# Antibody contacts along a helix and strand of a DUF503 protein

This site on a DUF503 domain-containing protein posed a problem of mixed chemistry. Isoleucines lay among acidic and basic side chains, so a binder had to cover hydrophobic surface while finding partners for the polar groups it displaced from water.

Target sequence: MKGLALEVELIIQESFSLKDKRRVLKSILDKSRAKYNVAAAEVSEQEILNRAVLAFSSVSNQYGQCERVLRSVIHLIDDQYQVEIVRIVWTEF

Starting antibody Fv: VH: QVQLVQSGAEVKKPGSSVKVSCKASGGTFSVRYVHWVRQAPGQGLEWIGRIKPYFGTTNYNQKFKGRATITADKSTSTAYMELSSLRSEDTAVYYCARSDEQYYYLIAYWGQGTLVTVSS VL: QIQLTQSPSSLSASVGDRVTITCSASSSLGYAYWYQQKPGKAPKAWIYYDNRLQSGVPSRFSGSGSGTDYTLTISSLQPEDFATYYCQQNYGRLTTFGGGTKVEIK

Backbone model:
């Protein structure tokens, strides 16, 4: 069994309240789970209006497959949301 | 580590096209943005567009939409920018550049530049 | 597409002076990226998010700002700091550079 985790640090544009932020993050997390079958969570920066750290993970029999799935999650975030990806961190399991 | 090597200088006539290449070595080519930026003599940096080679997605400065075409060949780690209907105002140094490994929108690695001269 | 207005477009200062360059965006975007370019050379990444300096950048350089207004500061100008400095931002999948600020020693 091979596992790969991804942390993505974001700035959310046009966030005027924690409620606005949570709406955007819920959409990202829900769509990532639905489309790519990843585990997903907000893991840091919960109390800051326009920042978040999201974590994602994928398991497979090969790291290459995990990587392709998680790269698709990054693309979803970058392509479909008005957010700025500040930093990306990968961790192998 | 990451190196971007561009094709050589070109002299072109008005109305023609130019295609500049950018070969990447080191680092991950396919999943990071490759940008094209030009600089006319004595002028500032002007962003033309970008491509994410793995996904094939492109984004262009509105000024160049319809004239610029950015492509990539993942098998050779080479990006291309083609500019058509050249005018004298297109005389510039054309840079390819790649985003950072961790800081996704930082344009961290720059090619040496390609001078394109458009004259009659 | 957003616009970035840098000021001043050029400045002259003496070695040891504190120099501040500003970059104003037409929309609120977060942090700016900064590049140094010397004549005849490609730009170099210089300052990025959270006031981080690229490897090899002296600690006399700093960045700050939020919302629409961003600054690059050189606390004590040195002869090697002669260059043009550009800010850059990314919004709506488009990248924009400021017009540049040329720094010259008086």

Every structure and every effect on binding described here was predicted computationally, not measured. Antibody residues carry H: or L: for the heavy or light chain and are numbered sequentially along each; target residues have no prefix. Each candidate was built on, and compared with, the best design so far, termed the working design.

## CDR-H3 and the target strand

At the outset, CDR-H3 ran along the strand from Glu84 to Ile88 and reached the helix at Ile74 and Asp78.

If H:Q102W/H:Y103W/L:D50E was introduced, the antibody was predicted to bind about equally well. H:Trp102 kept the backbone hydrogen bond to Ile88 but traded glutamine's bond to Arg87 for packing against Val89. H:Trp103 covered Val86 as well as Arg87, and L:Glu50 formed a new salt bridge with Arg51. Gains and losses may have cancelled, and the mutations were not kept.

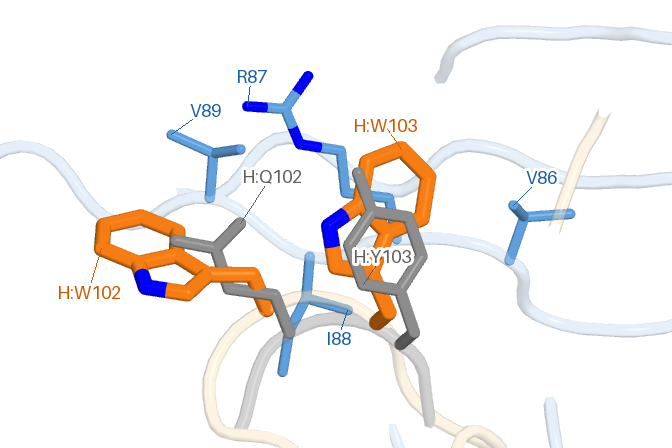
H:Q102W/H:Y103W beside Val86 to Val89, with old side chains gray, new ones orange and target residues blue. In every panel, a dashed line is a polar contact in that particular model; only those that persist from model to model count as bonds in the text.

H:Q102E/H:Y104W/H:Y105K likely disfavored complex formation, and strongly. H:Tyr104 had lain against Ile74, Asp78, Ile85 and Ile88, spanning helix and strand, while H:Tyr105 hydrogen-bonded to Asp78. The candidate could not be placed reliably, so disruption of that fit was only an inference.

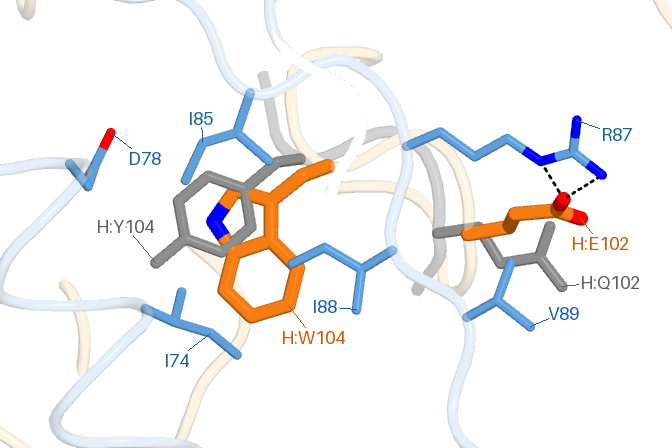
H:Y104W/H:Q102E with Ile74, Asp78, Ile85, Arg87 and Ile88.

Predicted binding of H:Y54S/H:Q102Y showed a large loss relative to the working design. H:Tyr54 in CDR-H2 had only grazed Arg68, whereas H:Gln102 had bonded to Arg87 and Ile88. No dependable arrangement emerged, and bulk alone was a doubtful explanation, since position 102 had accommodated tryptophan.

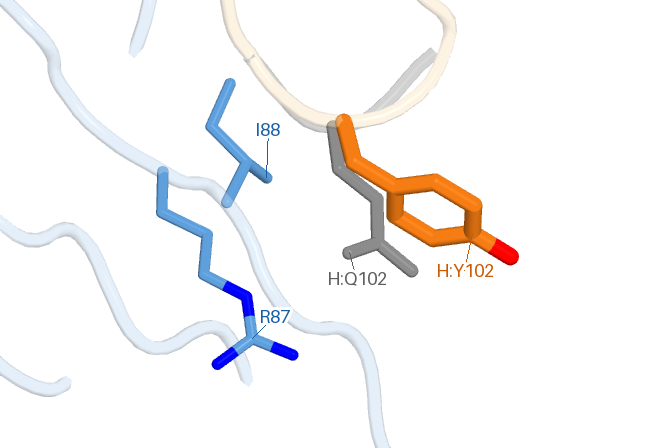
H:Q102Y, overlaid on the earlier design's pose, near Arg87 and Ile88.

With H:F55L/H:Y103S/H:Y104L, the antibody was expected to hold the target far less firmly. The mutations removed aromatic rings from Ser72 and His75, from Arg87, and from the isoleucine patch, respectively. Smaller side chains plausibly covered these surfaces poorly, although the new geometry was uncertain.

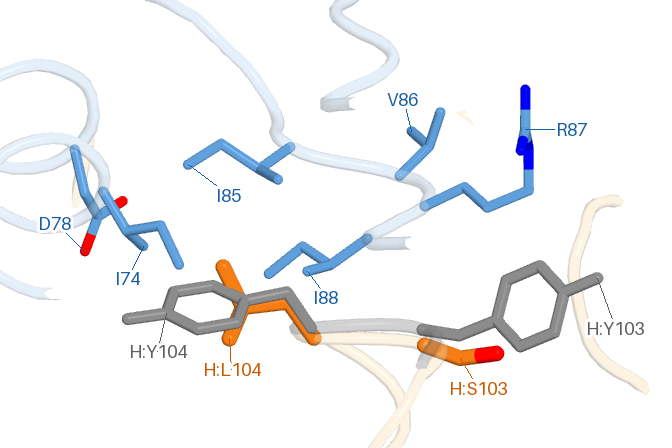
H:Y104L/H:Y103S with Ile74, Asp78 and Ile85 to Ile88.

## The end of the helix and the adjoining strand

The computed affinity conferred by L:R93K exceeded that of the working design. In CDR-L3, arginine had bonded to the backbone of Asp78 and Asp79. Lysine reached the backbone of Asp78, Tyr81 and Val83 and formed a salt bridge with Asp78. Its compact ammonium group probably suited the carbonyls exposed at the helix end, and it was carried forward.

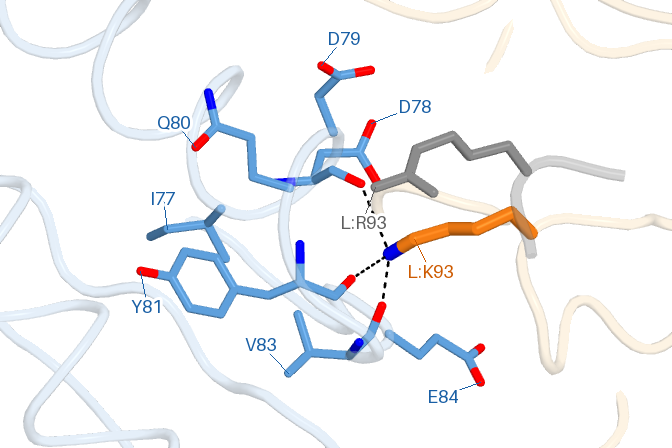
L:R93K among Asp78, Asp79, Tyr81 and Val83.

In the H:Y104L/L:G30I candidate, predicted recognition was far poorer than in the working design. H:Tyr104 had contacted Ile74 and Ile85 and hydrogen-bonded to Asp78, which a leucine side chain cannot do. L:Gly30 in CDR-L1 had brushed Ile11. The complex was poorly defined, and either mutation could have been responsible.

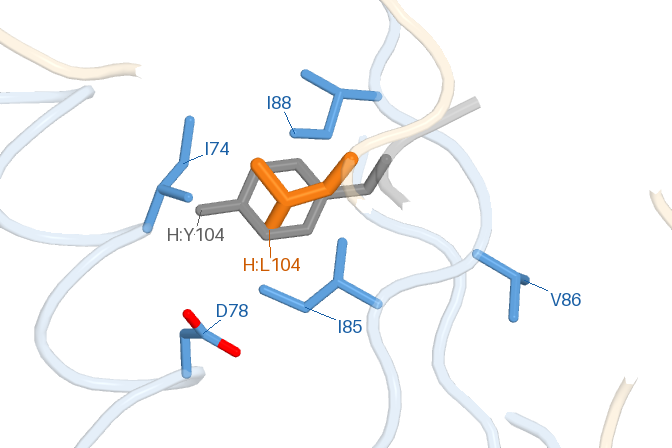
H:Y104L with Ile74, Asp78, Ile85, Val86 and Ile88.

If H:Y105N was made, the antibody was predicted to bind better, and this became the working design. Tyrosine's hydrogen bond to Asp78 gave way to one from asparagine to Glu84, suggesting that a short amide suited the strand. Nearby, H:Tyr104 gained Ile88 but lost Ile74, and L:Tyr31 bonded to Glu9.

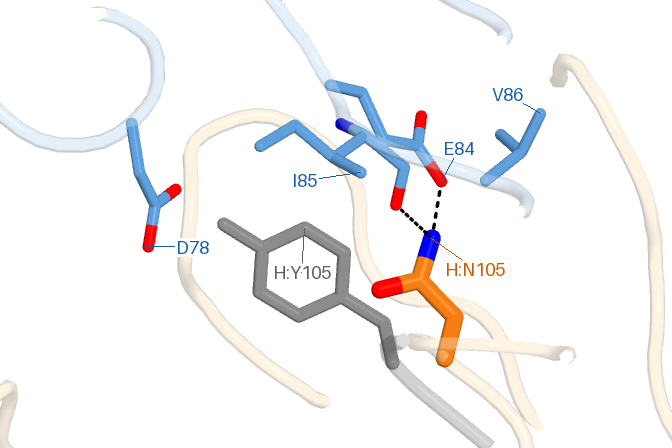
H:Y105N near Asp78, Glu84 and Ile85.

H:Q102N likely disfavored complex formation. The backbone bond to Ile88 survived, but packing against Arg87 disappeared. Asparagine, one methylene shorter than glutamine, apparently lacked the reach.

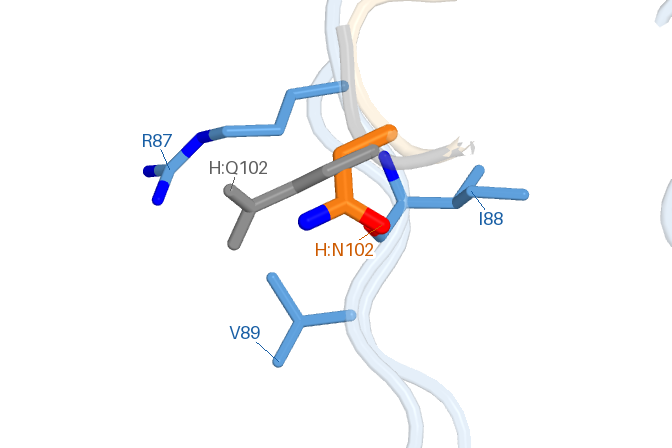
H:Q102N beside Arg87, Ile88 and Val89.

## The Ile11 surface and the charged side chains

When L:G30K was examined, the result was a large predicted loss of binding. Glycine had lightly touched Ile11 and Arg51. Lysine rested on Ile11, but L:Tyr31 lost its packing against Arg51, H:Asn105 its packing against Glu84, and L:Tyr49 a bond to Glu9. The added side chain seemed to unsettle its neighbors.

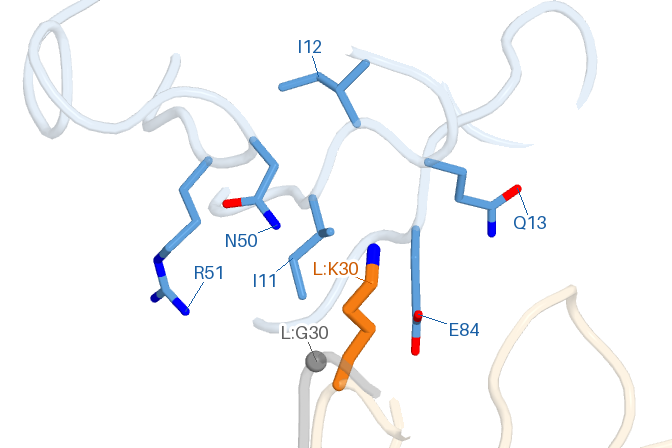
L:G30K with Ile11, Arg51 and Glu84.

With H:K52I/H:Q102E/L:L29V, the modelled antibody held the target more firmly, and all three mutations were retained. H:Glu102 kept glutamine's contacts and added a salt bridge to Arg87, to which H:Tyr103 now also bonded. H:Ile52 in CDR-H2 gave up a salt bridge to Asp78, while H:Thr57 regained His75 and H:Tyr104 regained Ile74. L:Val29, like the leucine, made no lasting contact. Charge pairing with Arg87 was a plausible cause, but it was not isolated.

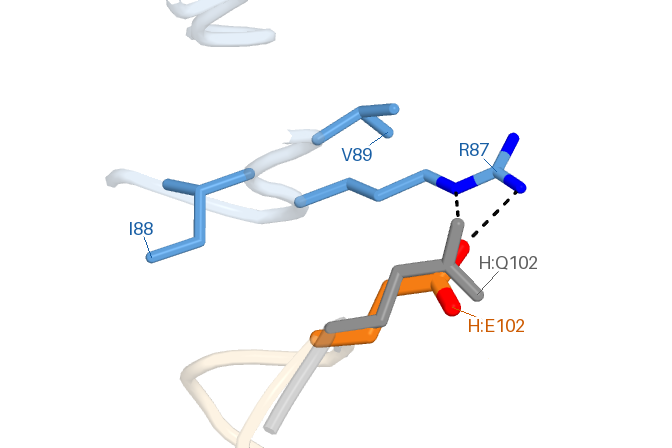
H:Q102E beside Arg87, Ile88 and Val89.

The predicted affinity of H:Y33F/L:G92N surpassed that of the working design, and both mutations were adopted. Removing the hydroxyl in CDR-H1 cost a hydrogen bond to Asp78, but salt bridges appeared from H:Arg50 to Asp78 and from H:Glu101 to Arg71. L:Asn92 skimmed Gln13, as glycine had, and also Gln82. The benefit may therefore have been indirect.

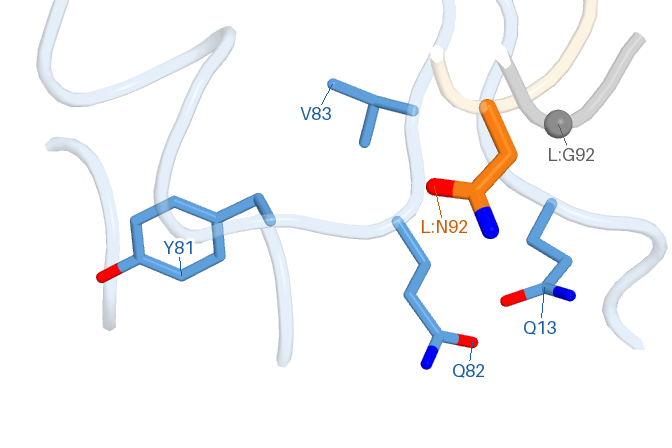
L:G92N near Gln13 and Gln82.

In the H:E101Y/H:E102Q candidate, computed recognition was much poorer. The salt bridges to Arg71 and Arg87 vanished, along with the bond from H:Tyr103 to Arg87. H:Tyr101 instead packed against and bonded to Trp90, which apparently could not replace the acidic partners of the two arginines.

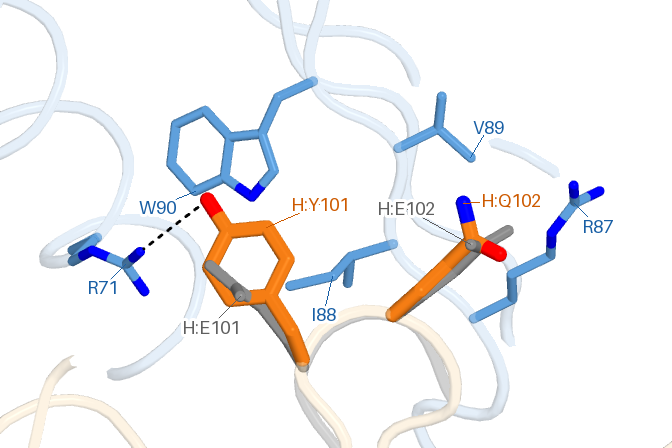
H:E101Y/H:E102Q with Arg71, Arg87 and Trp90.

## The rim and its links to the center

If H:V31I/H:T57I/L:G30I was introduced, the antibody was expected to bind far worse. H:Ile31 lost valine's contact with Arg71, and H:Ile57 stayed against His75 without threonine's hydrogen bond. L:Ile30 pressed on Ile11 and Glu84, while L:Tyr31 again lost its packing against Arg51. Any of these changes could have contributed.

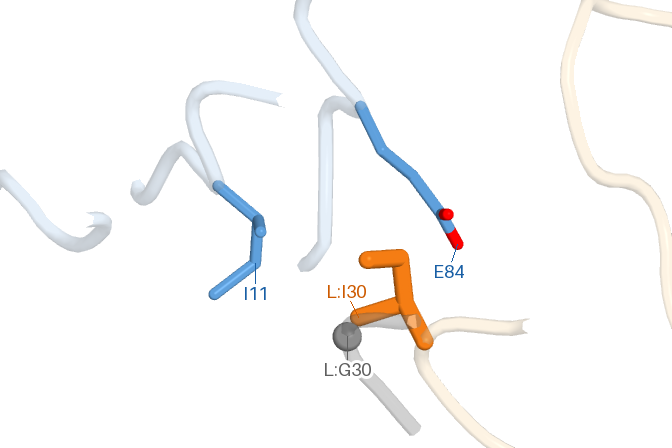
L:G30I beside Ile11 and Glu84.

H:T28S/L:R52K likely left complex formation essentially unaffected and was not retained. Neither H:Thr28 nor its replacement engaged the target. In CDR-L2, L:Arg52 had placed positive charge near Arg87, whereas lysine made no persistent contact. Any relief may have been offset as H:Tyr104 lost Ile88.

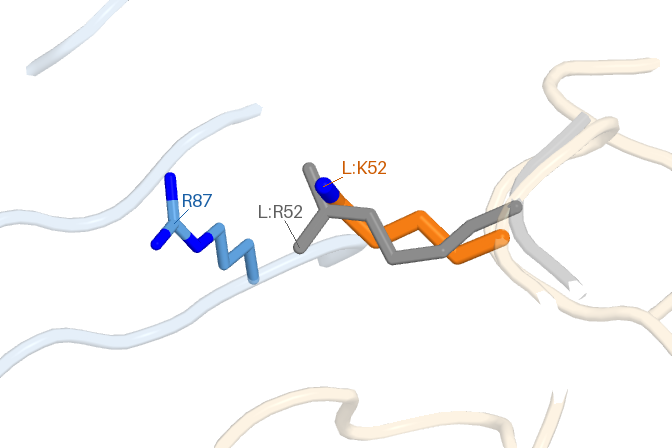
L:R52K, from the double mutant, near Arg87.

Examination of L:G30H gave a large loss in predicted binding. Histidine lay against Ile11, which glycine had only brushed, but L:Tyr31 no longer packed against Arg51, nor L:Tyr49 against Arg87. The resemblance to lysine and isoleucine pointed to bulk more than charge.

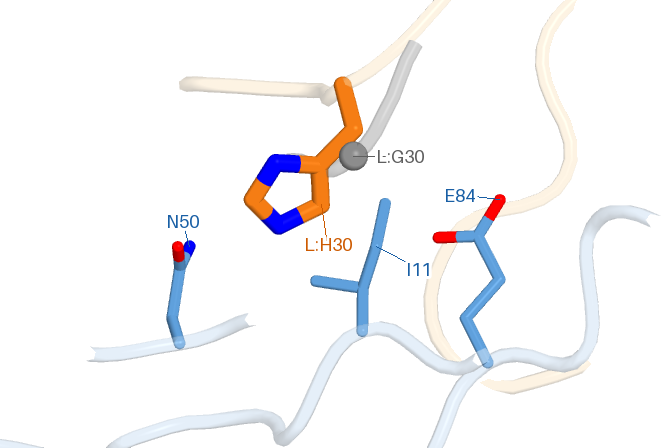
L:G30H with Ile11, Asn50 and Glu84.

With H:V31T/H:Y104L/H:N105L, the antibody was predicted to hold the target much less firmly. The mutations put a polar group where valine had met Arg71, removed the ring spanning helix and strand, and deleted the amide that bonded to Glu84 and the Ile85 backbone. No trustworthy structure showed which mattered most.

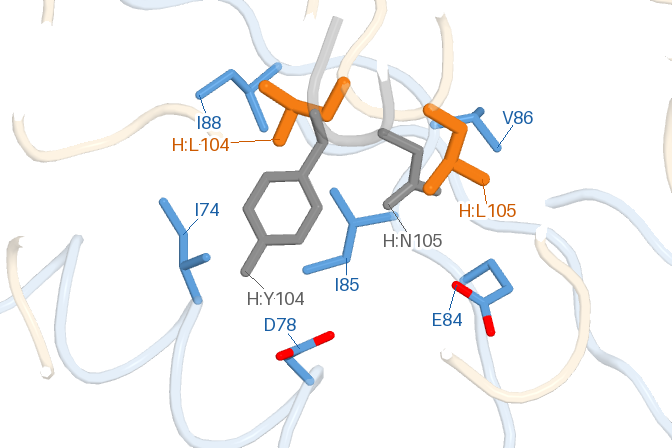
H:Y104L/H:N105L with Ile74, Asp78, Glu84, Ile85 and Ile88.

The computed affinity conferred by L:R52K alone roughly equalled that of the working design, which stayed unchanged. The close approach of like charges at Arg87 disappeared, but so did the bond from H:Tyr103 to that residue. The repulsion was perhaps minor, or its relief was offset.

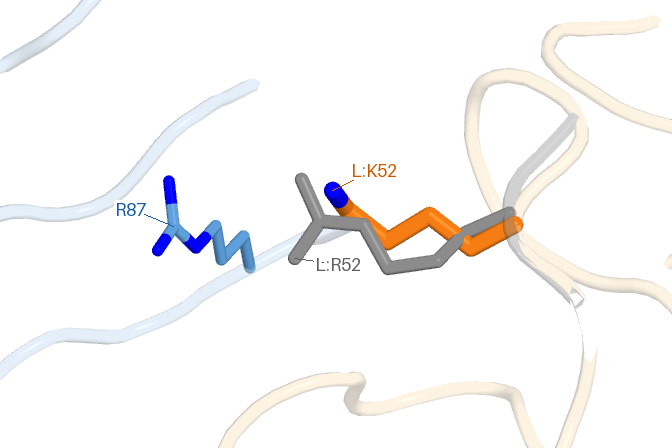
The single mutation L:R52K near Arg87.

## The interface as a whole

The best design combined H:Y33F/H:K52I/H:Q102E/H:Y105N with L:L29V/L:G92N/L:R93K. Its interface was confidently modelled, and it was predicted to bind far better than the starting antibody.

Final sequence: VH: QVQLVQSGAEVKKPGSSVKVSCKASGGTFSVRFVHWVRQAPGQGLEWIGRIIPYFGTTNYNQKFKGRATITADKSTSTAYMELSSLRSEDTAVYYCARSDEEYYNLIAYWGQGTLVTVSS VL: QIQLTQSPSSLSASVGDRVTITCSASSSVGYAYWYQQKPGKAPKAWIYYDNRLQSGVPSRFSGSGSGTDYTLTISSLQPEDFATYYCQQNYNKLTTFGGGTKVEIK

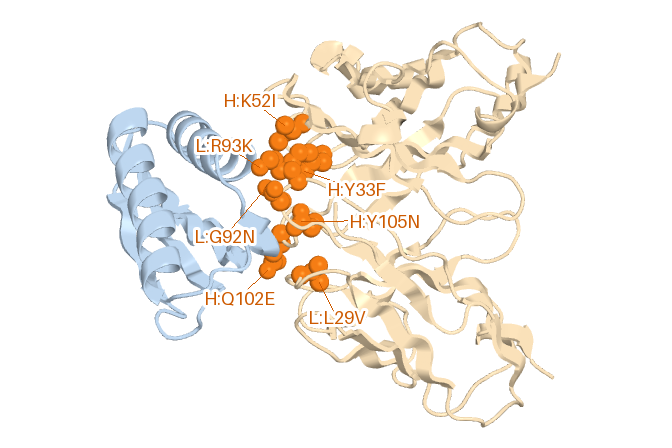
The final complex, with the target pale blue, the antibody pale orange and side chains differing from the start as orange spheres.

The predictions favored an interface carried by CDR-H3, with H:Tyr104 across the isoleucine patch, a short amide at H:105 facing Glu84, and backbone pairing between H:102 and Ile88. They also favored lysine at L:93 against the helix end. Glutamates at H:101 and H:102, opposite Arg71 and Arg87, were supported only by combined mutations, as were the rings at H:55, H:103 and H:104. The changes to avoid were bulk in place of L:Gly30, shortening H:102 to asparagine and, less certainly, replacing H:Tyr104, since every candidate lacking it was predicted to bind far worse.